The target is a plasmid stabilization protein from Halobacteria.

Target sequence: MSQVSRRAYLSRSVLAVVGFVGLSGCSGAPEANSGTTETDGETPTATVSVGPDGEFVFTPGTDEPLTITAGTEVTFVWESDNHNIVVGNQPEGANWEGTPGDESELYDEGYTYEHTFDVPGEYHYWCEPHKSVGMIADIVVEA

Starting antibody Fv, numbered sequentially along each chain: VH: QVQLQESGPGLVKPSETLSLTCAVSGHSITKRSHLGWIRQPPGRGLEWIGSIFQLGLTHTNPSLKSRATISVDTSKNQFSLKLNSVTAADTAVYYCARHSEGDLALEYWGQGTLVTVSS VL: DIQLTQSPSFLSASVGDRVTIICRASQGISNLLAWYQQKPGKAPKLLIYAASKLQSGVPSRFSGSGSGTEFTLTISSLQPEDFATYYCQQYFDLPWTFGQGTKVEIK

Modelled complex:
């Protein structure tokens, strides 16, 4: 009975702020497609919540991909216990290793982890003990 | 107070389908509910049969070789187990359970129901 | 599959004794281990989750410890109502598995 609970869950998803550095520079076009904060000599940044409200999700990432521009520093913030980041598929030339330690090393609420995504492409990752219950996520890095 | 109660036939013939329902009271089944089935053959240990997790994601024990199906009926606040092609080895006490919020330990258990597979 | 082996399988102890039950996992499971108590004819009852966290309503004489591959359930002062079978269970990786149980008798 895979009820429609998935839709209610998705309605609580962060409306993913797609962060793009817009050279169109149009200040008259306020758009929620910005996850990237600045372009004037600073590294663009984004934040991912790990296990918000005790749910087994990355937000953004699980319900909708996090989309960022190459060079964005992403901060992952643990909002509940017993999570890690294990990296699956990633673009050729990328070297994202996920959280420190092996697949059994878990981190608790308050932990932070940062990574700068320089290589455009699609990145697939998960929390190892919670992969099977849907704690899986994607990042799309645009050039 | 969350309470769980199994119901279904106590006797099932070999090769038929074992079918059980778990009624949940004291709380509504939601998209965030994690619900499972565990069994215990008489005088033996516990075996996880399968669980349904957030967004309807379902997993069953590979030892059951896809014979187990778990489903949820939110309008009745119930979830169910079907186990196909049973044999005497499927004779057990069957428990329904709810995984804890924010952690996957089995916090609430039904009282259990014995299902005997016999001709 | 991750196997859990409990030691001992059976023990007999007096009221007031300190009882220790060990659960060993065939591979690392971090702290994602639970302990259950089961009395005859009853469903299991959760005692400890995340290796060391006491479930609400469980007496403080119960405690858990361990991480990785070795875990311990301790009853600091055994009471007559603690006569039961105790199971560990891992929920790190599917399929989730239980130990074979430890039956505790009170002399």
């Amino acid at each position: 009975m895979s009820q429609v609970s998935r839709r209610a869950y998705l309605s609580r998803s962060v409306l993913a702020v797609v962060g793009f550095v817009g050279l169109s520079g149009c200040s008259g076009a306020p758009e929620a497609n910005s996850g990237t904060t600045e372009t004037d000599g600073e590294t663009p940044t984004a934040t991912v919540s790990v296990g918000p409200d005790g749910e087994f999700v990355f937000t953004p990432g699980t319900d909708e991909p996090l989309t960022i521009t190459a060079g964005t520093e992403v901060t992952f913030v643990w909002e509940s216990d017993n999570h890690n980041i294990v990296v699956g598929n990633q673009p050729e030339g990328a070297n994202w290793e996920g959280t420190p330690g092996d697949e059994s090393e878990l981190y608790d609420e308050g932990y932070t982890y940062e990574h700068t995504f320089d290589v455009p492409g699609e990145y697939h990752y998960w929390c190892e003990p919670h992969k099977s219950v849907g704690m899986i996520a994607d990042i799309v890095v645009e050039a | 107070q969350v309470q769980l109660q199994e119901s279904g036939p106590g006797l099932v013939k070999p090769s038929e389908t074992l079918s059980l329902t778990c009624a949940v009271s004291g709380h509504s089944i939601t998209k965030r509910s994690h619900l499972g089935w565990i069994r215990q053959p008489p005088g033996r240990g516990l075996e996880w049969i399968g669980s349904i997790f957030q967004l309807g994601l379902t997993h069953t024990n590979p030892s059951l070789k896809s014979r187990a199906t778990i489903s949820v009926d939110t309008s009745k606040n119930q979830f169910s187990l079907k186990l196909n092609s049973v044999t005497a080895a499927d004779t057990a006490v069957y428990y329904c359970a709810r995984h804890s919020e924010g952690d996957l330990a089995l916090e609430y258990w039904g009282q259990g129901t014995l299902v005997t597979v016999s001709s | 599959d991750i196997q859990l082996t409990q030691s001992p399988s059976f023990l007999s102890a007096s009221v007031g004794d300190r009882v220790t039950i060990i659960c060993r996992a065939s591979q690392g499971i971090s702290n994602l281990l639970a302990w259950y108590q089961q009395k005859p004819g009853k469903a299991p009852k959760l005692l400890i989750y995340a290796a060391s966290k006491l479930q609400s309503g469980v007496p403080s004489r119960f405690s858990g410890s361990g991480s990785g591959t070795e875990f311990t359930l301790t009853i600091s002062s055994l009471q007559p109502e603690d006569f039961a079978t105790y199971y560990c269970q891992q929920y790190f990786d599917l399929p989730w598995t239980f130990g074979q149980g430890t039956k505790v008798e009170i002399k």

All structures and binding outcomes here come from computation rather than experiment.

## Design 1

Problem: What does VH Gly102→Glu + VL Leu94→Asn do to the starting antibody?

Solution: Predicted binding is essentially unchanged. In CDR-H3, Glu102 packs against target Gly54, which glycine only grazed. In CDR-L3, Asn94 loosens leucine's contact with target Ser132. The pose shifts, and gain and loss may cancel. The starting antibody remains the parent sequence.

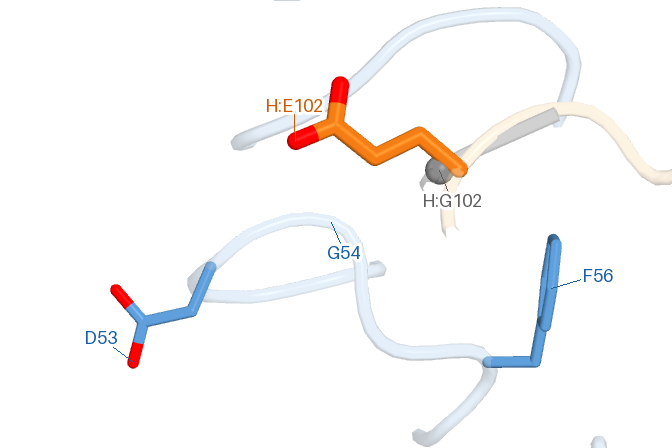
VH Gly102→Glu near target Asp53, Gly54 and Phe56, with the old side chain gray, the new one orange and target residues blue. In every panel, a dashed line is a polar contact in that particular model; a bond that most other predictions lack is treated as absent in the text.

## Design 2

Problem: How does VH Phe53→Trp + VH Leu104→Ile fare?

Solution: Predicted affinity is much lower, so neither change is kept. Trp53 in CDR-H2 still meets target Val133, but Ile104 in CDR-H3 leaves Val133 for His130 while retaining Phe56. As the pose moves, VH Asp103 gains a hydrogen bond to target Asn82, and VL Phe92 loses target Pro129. A larger ring and a differently branched neighbor may fit poorly around Val133.

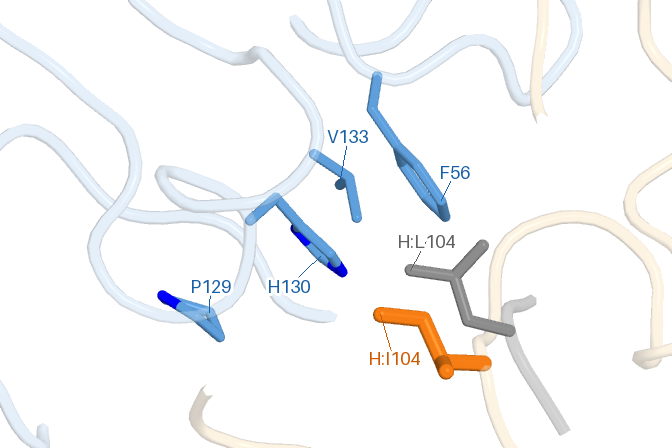
VH Leu104→Ile with target Phe56, Pro129, His130 and Val133.

## Design 3

Problem: What follows from VH Thr30→Ser + VH Phe53→Leu?

Solution: The pair is predicted to be tolerated, without displacing the parent sequence. Neither residue at CDR-H1 position 30 touches the target steadily. Leu53 packs on target Val133 as phenylalanine did, and VH Gln54 joins it in a shifted pose. This contact apparently does not need an aromatic ring.

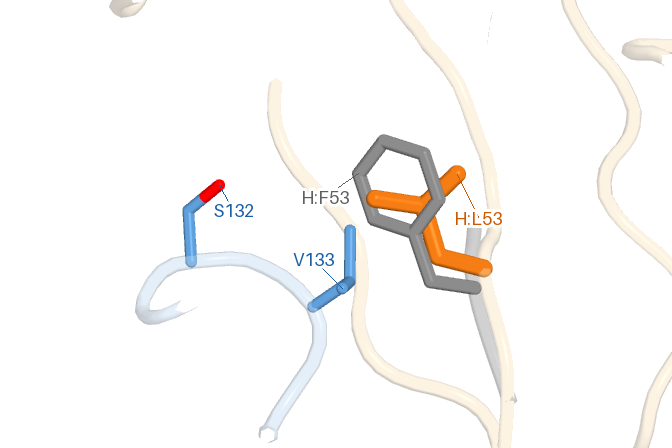
VH Phe53→Leu beside target Ser132 and Val133.

## Design 4

Problem: What happens with VH Leu55→Ile + VH His59→Tyr, both in CDR-H2?

Solution: Predicted binding is reduced, and the parent sequence stays. Tyr59 preserves histidine's packing and backbone hydrogen bond at target Ser132, but Ile55 loses leucine's contacts with target Arg6 and Tyr9. The pose changes, and VH Gln54 stops hydrogen bonding to the backbone of target Phe56 and Val133, plausibly the greater cost.

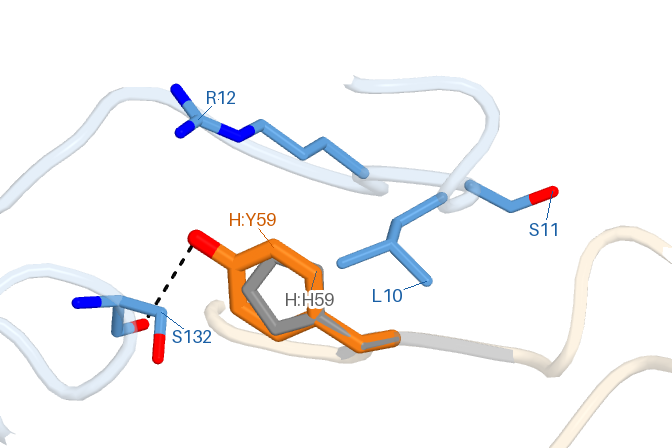
VH His59→Tyr near target Leu10, Ser11, Arg12 and Ser132, with the old binder laid onto the new pose.

## Design 5

Problem: How does the interface respond to VL Ser30→Tyr + VL Phe92→Glu?

Solution: This design is predicted to be severely damaging and is dropped. Tyr30 in CDR-L1 keeps serine's contact with target Leu106, adding packing on Ser104 and a hydrogen bond to the Glu103 backbone. However, Glu92 in CDR-L3 abandons phenylalanine's patch of target Ser104, Glu128 and Pro129, and VL Leu32 slips off target Leu106 as the pose shifts. A carboxylate probably suits this acidic neighborhood poorly.

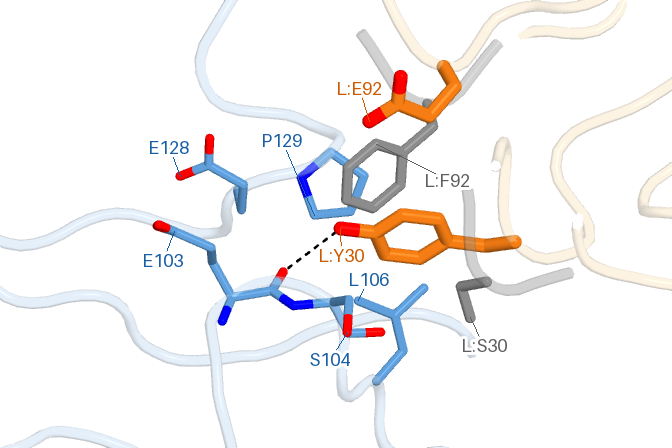
VL Ser30→Tyr + VL Phe92→Glu with target Glu103, Ser104, Leu106, Glu128 and Pro129.

## Design 6

Problem: What is the effect of VH His34→Ile + VH Leu55→Glu?

Solution: Predicted affinity holds about level, leaving the parent sequence in place. Ile34 in CDR-H1 takes over histidine's packing on target Phe56, and VH Leu104 gains target His130. Glu55 gives up target Arg6 and Tyr9 and sits near the like-charged target Asp63. Leucine's contacts here therefore seem dispensable.

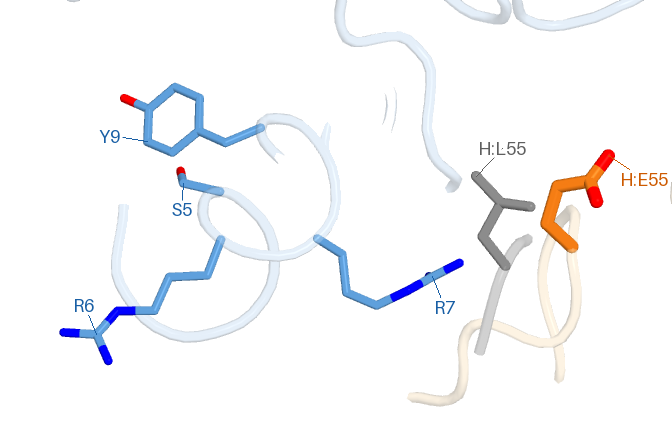
VH Leu55→Glu near target Ser5, Arg6, Arg7 and Tyr9.

## Design 7

Problem: Where does VH Leu104→Ile + VL Phe92→Tyr lead?

Solution: Predicted affinity is lower, and both changes are discarded. Ile104 again trades target Val133 for His130. Tyr92 only brushes target Ser104 and Pro129, where phenylalanine packed, and VL Ser30 loses target Leu106. The shifted pose adds a backbone hydrogen bond between VH Gly102 and target Gly54, and packing of VL Trp96 on target Val133, apparently too little to compensate.

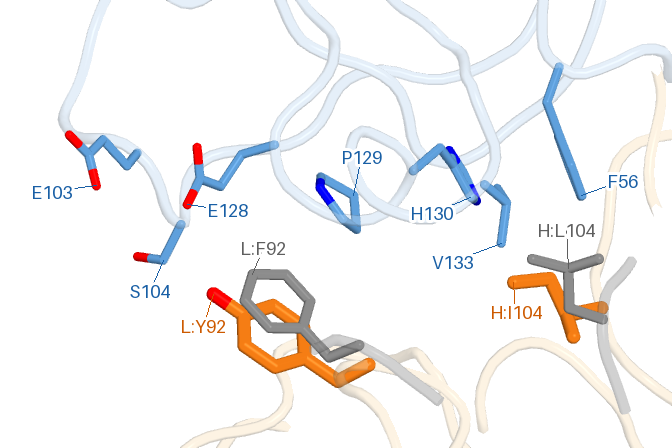
VH Leu104→Ile + VL Phe92→Tyr with target Phe56, Glu103, Ser104, Glu128, Pro129, His130 and Val133.

## Design 8

Problem: What comes of VH Gly56→His + VL Ser30→Arg?

Solution: Predicted binding is sharply reduced, so the parent sequence stands. Arg30 exchanges target Leu106 for salt bridges with Glu103 and Glu128, while His56 in CDR-H2 loses glycine's faint contact with target Ser2. The pose moves: VH Leu104 gains target His130, but VH Arg32 loses its salt bridge to target Glu55, and VH Gln54 and Leu57 lose their hydrogen bond and packing, respectively, at target Val133. Local charge pairing seems to be outweighed by losses elsewhere.

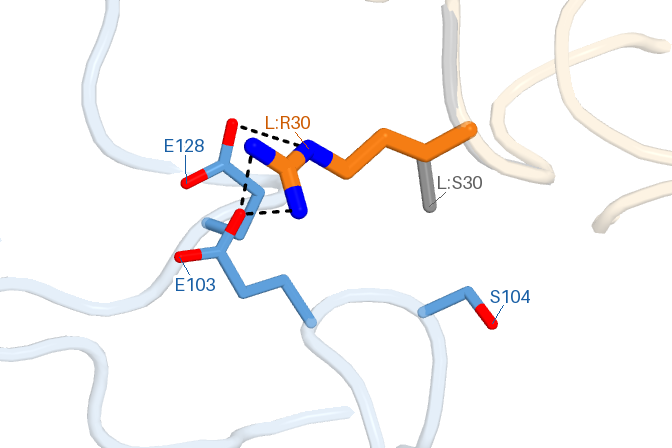
VL Ser30→Arg with target Glu103, Ser104 and Glu128, the old binder laid onto the new pose.

## Design 9

Problem: How does VH Leu57→Gln + VL Ala50→Pro compare with the parent sequence?

Solution: The pair is predicted to be damaging and is set aside. Polar Gln57 in CDR-H2 scarcely reaches target Val133, where leucine packed, and Pro50 in CDR-L2 loses alanine's light touch on target Asn82. The altered pose also breaks VL Asn31's hydrogen bond to target Asn82, VL Lys53's salt bridge to target Asp81 and VH His59's packing on target Ser132. Either change could be responsible.

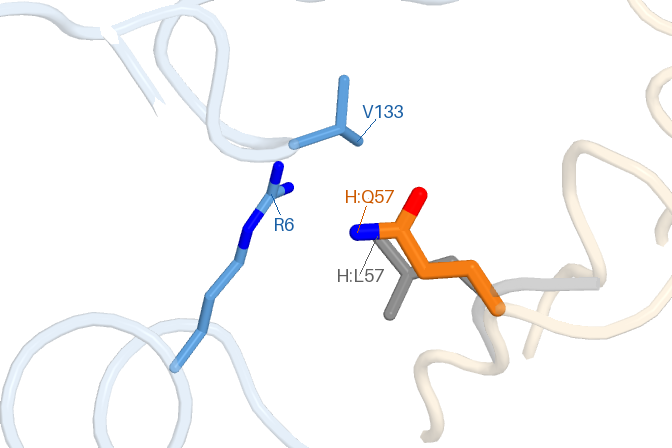
VH Leu57→Gln near target Arg6 and Val133, with the old binder laid onto the new pose.

## Design 10

Problem: What does VH Leu55→Tyr + VH Gly102→Asn do?

Solution: Predicted binding is improved, and this becomes the parent sequence. Tyr55 leaves target Arg6 and Tyr9 and grazes target Glu55. Asn102 lightly touches target Asp53, as well as Gly54 and Phe56, which glycine already brushed. Such faint contacts explain little, though a new hydrogen bond from VH Arg32 to the target Asp53 backbone may help.

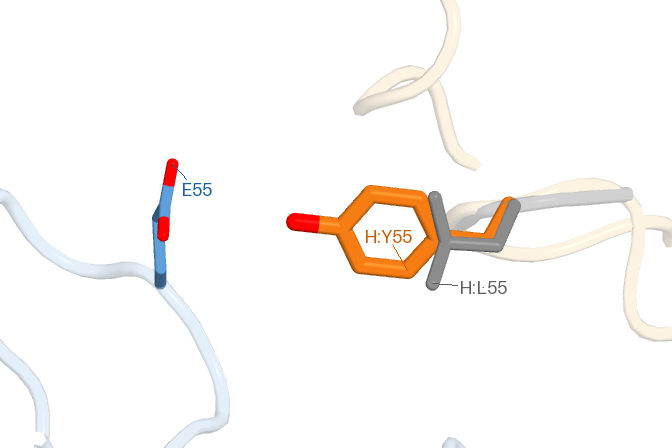
VH Leu55→Tyr beside target Glu55, with the old binder laid onto the new pose.

## Design 11

Problem: What happens with VH Leu57→Asp + VL Ser30→Tyr?

Solution: Predicted affinity falls steeply, and neither change survives. Asp57 loses target Val133, a poor partner for a charge. In this parent sequence, Ser30 packs on target Leu106 and hydrogen bonds to the Ser104 backbone; Tyr30 instead lies against Glu103, Ser104 and Glu128. The pose shifts, separating VH Arg32, VH His59's packing surface and VL Leu32 from target Asp53, Ser132 and Asn82, respectively.

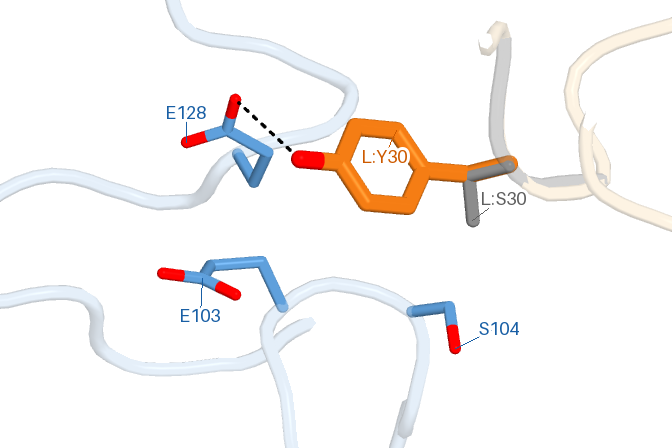
VL Ser30→Tyr with target Glu103, Ser104 and Glu128, the old binder laid onto the new pose.

## Design 12

Problem: How does VH Leu104→Phe + VL Asn31→Gly fare?

Solution: Predicted binding is reduced, so the parent sequence is retained. Phe104 keeps target Phe56 and Val133 and adds His130, while VL Phe92 gains target Leu106. Gly31 in CDR-L1, however, has no side chain to hydrogen bond with target Asn82. That loss may outweigh the extra packing, or the ring may fit less well than leucine.

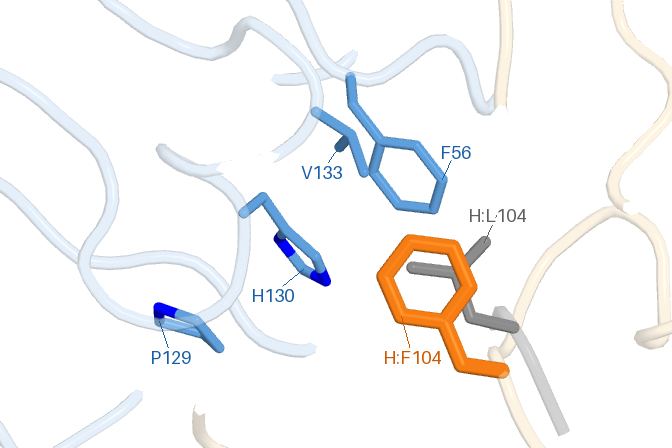
VH Leu104→Phe among target Phe56, Pro129, His130 and Val133.

## Design 13

Problem: What follows from VH Phe53→Tyr + VH Leu104→Trp?

Solution: These changes are predicted to be highly damaging and are rejected. No reliable pose emerges, so the new contacts are unknown. Both original residues pack on target Val133, with Leu104 also on target Phe56, and enlarging them together may overcrowd the site.

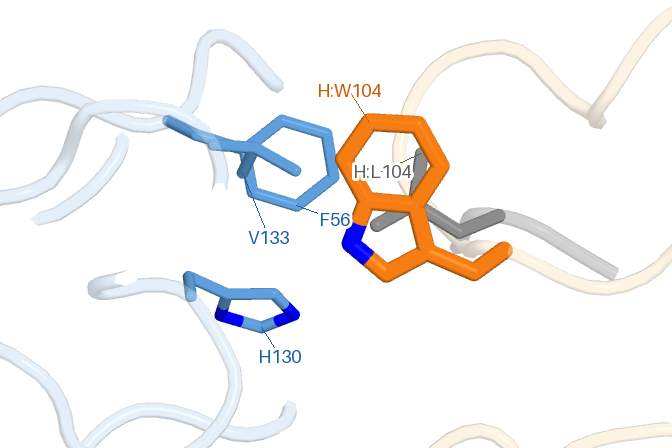
VH Leu104→Trp laid onto the parent sequence's pose, near target Phe56, His130 and Val133.

## Design 14

Problem: What is the effect of VH Leu57→Tyr + VH His59→Asn?

Solution: Predicted affinity is higher, and both changes enter the parent sequence. Tyr57 extends leucine's packing on target Val133 to Val4 and Gly134. Asn59 gives up histidine's packing on target Ser132 but keeps the backbone hydrogen bond. A broad ring plausibly covers this surface better than leucine, glutamine or aspartate, although its contribution is not isolated.

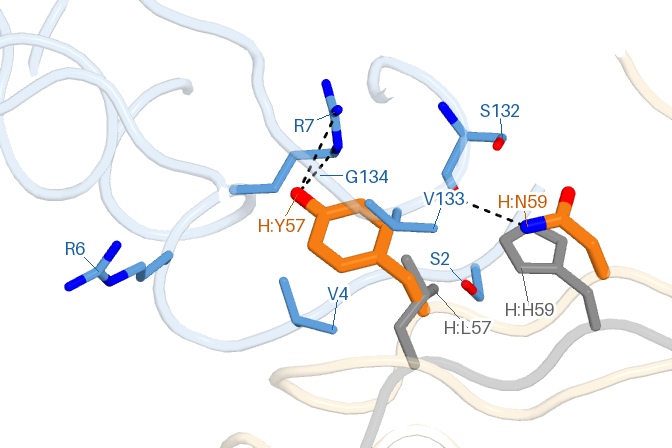
VH Leu57→Tyr + VH His59→Asn with target Ser2, Val4, Arg6, Arg7, Ser132, Val133 and Gly134.

## Design 15

Problem: What comes of VL Leu94→Val + VL Trp96→Tyr, both in CDR-L3?

Solution: The pair is predicted to be advantageous and is carried forward. Val94 packs on target Ser132 as leucine did. Tyr96 skims target Val133, whereas tryptophan skimmed Pro129 and Ser132, and VL Ser30 loses its hydrogen bond to the target Ser104 backbone. These contacts do not explain the gain.

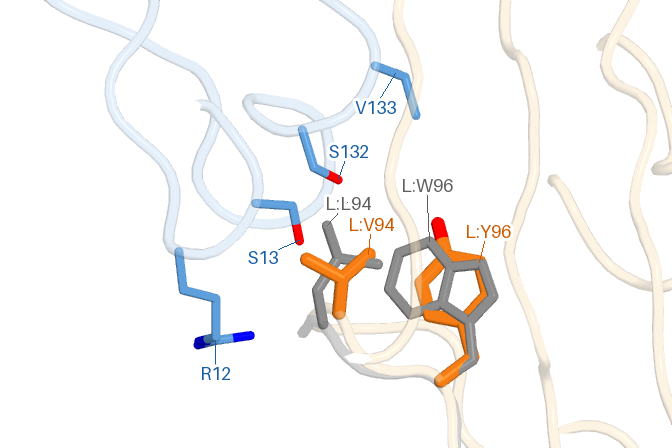
VL Leu94→Val + VL Trp96→Tyr near target Arg12, Ser13, Ser132 and Val133, with the old binder laid onto the new pose.

## What the target wants from a binder

Design 15 is the best overall, with a confidently modelled interface and much higher predicted affinity than the start. It carries VH Leu55→Tyr + VH Leu57→Tyr + VH His59→Asn + VH Gly102→Asn + VL Leu94→Val + VL Trp96→Tyr.

Final sequence: VH: QVQLQESGPGLVKPSETLSLTCAVSGHSITKRSHLGWIRQPPGRGLEWIGSIFQYGYTNTNPSLKSRATISVDTSKNQFSLKLNSVTAADTAVYYCARHSENDLALEYWGQGTLVTVSS VL: DIQLTQSPSFLSASVGDRVTIICRASQGISNLLAWYQQKPGKAPKLLIYAASKLQSGVPSRFSGSGSGTEFTLTISSLQPEDFATYYCQQYFDVPYTFGQGTKVEIK

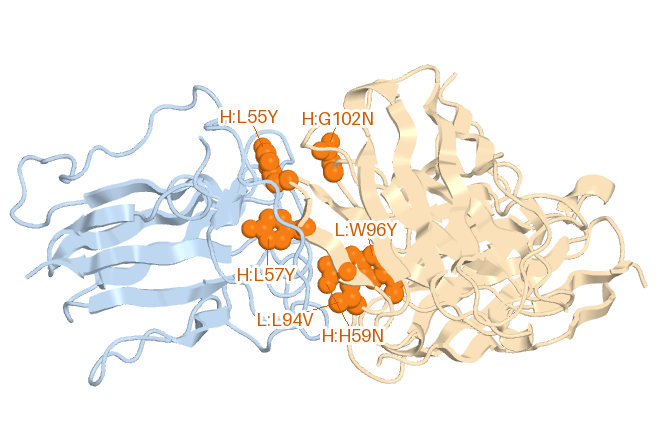
The whole final complex, with the target pale blue, the binder pale orange and side chains that differ from the start as orange spheres.

The predictions favor hydrophobic cover over target Phe56 and Val133: leucine at VH 104, phenylalanine or leucine at VH 53, tyrosine at VH 57, and histidine or isoleucine at VH 34. Hydrogen bonds surround this core. VH Gln54 engages the backbone of target Phe56 and Val133, VH Asn59 that of target Ser132, and VH Arg32 that of target Asp53. In the final model, VH Tyr55 both packs on and hydrogen bonds to target Glu55.

On the light chain, they favor VL Phe92 and Leu32 around target Pro129, small VL Ser30 against target Leu106, and VL Val94 on target Ser132. VL Asn31 and Lys53 supply polar partners for target Asn82 and Asp81.

Because changes come in pairs, individual blame is uncertain. Still, the predictions disfavor larger rings at VH 53, isoleucine or aromatics at VH 104, glutamine or aspartate at VH 57, bulky residues at VL 30, and glutamate or tyrosine at VL 92. They also disfavor gaining local contacts at the expense of the hydrogen bonds made by VH Gln54 and VL Asn31.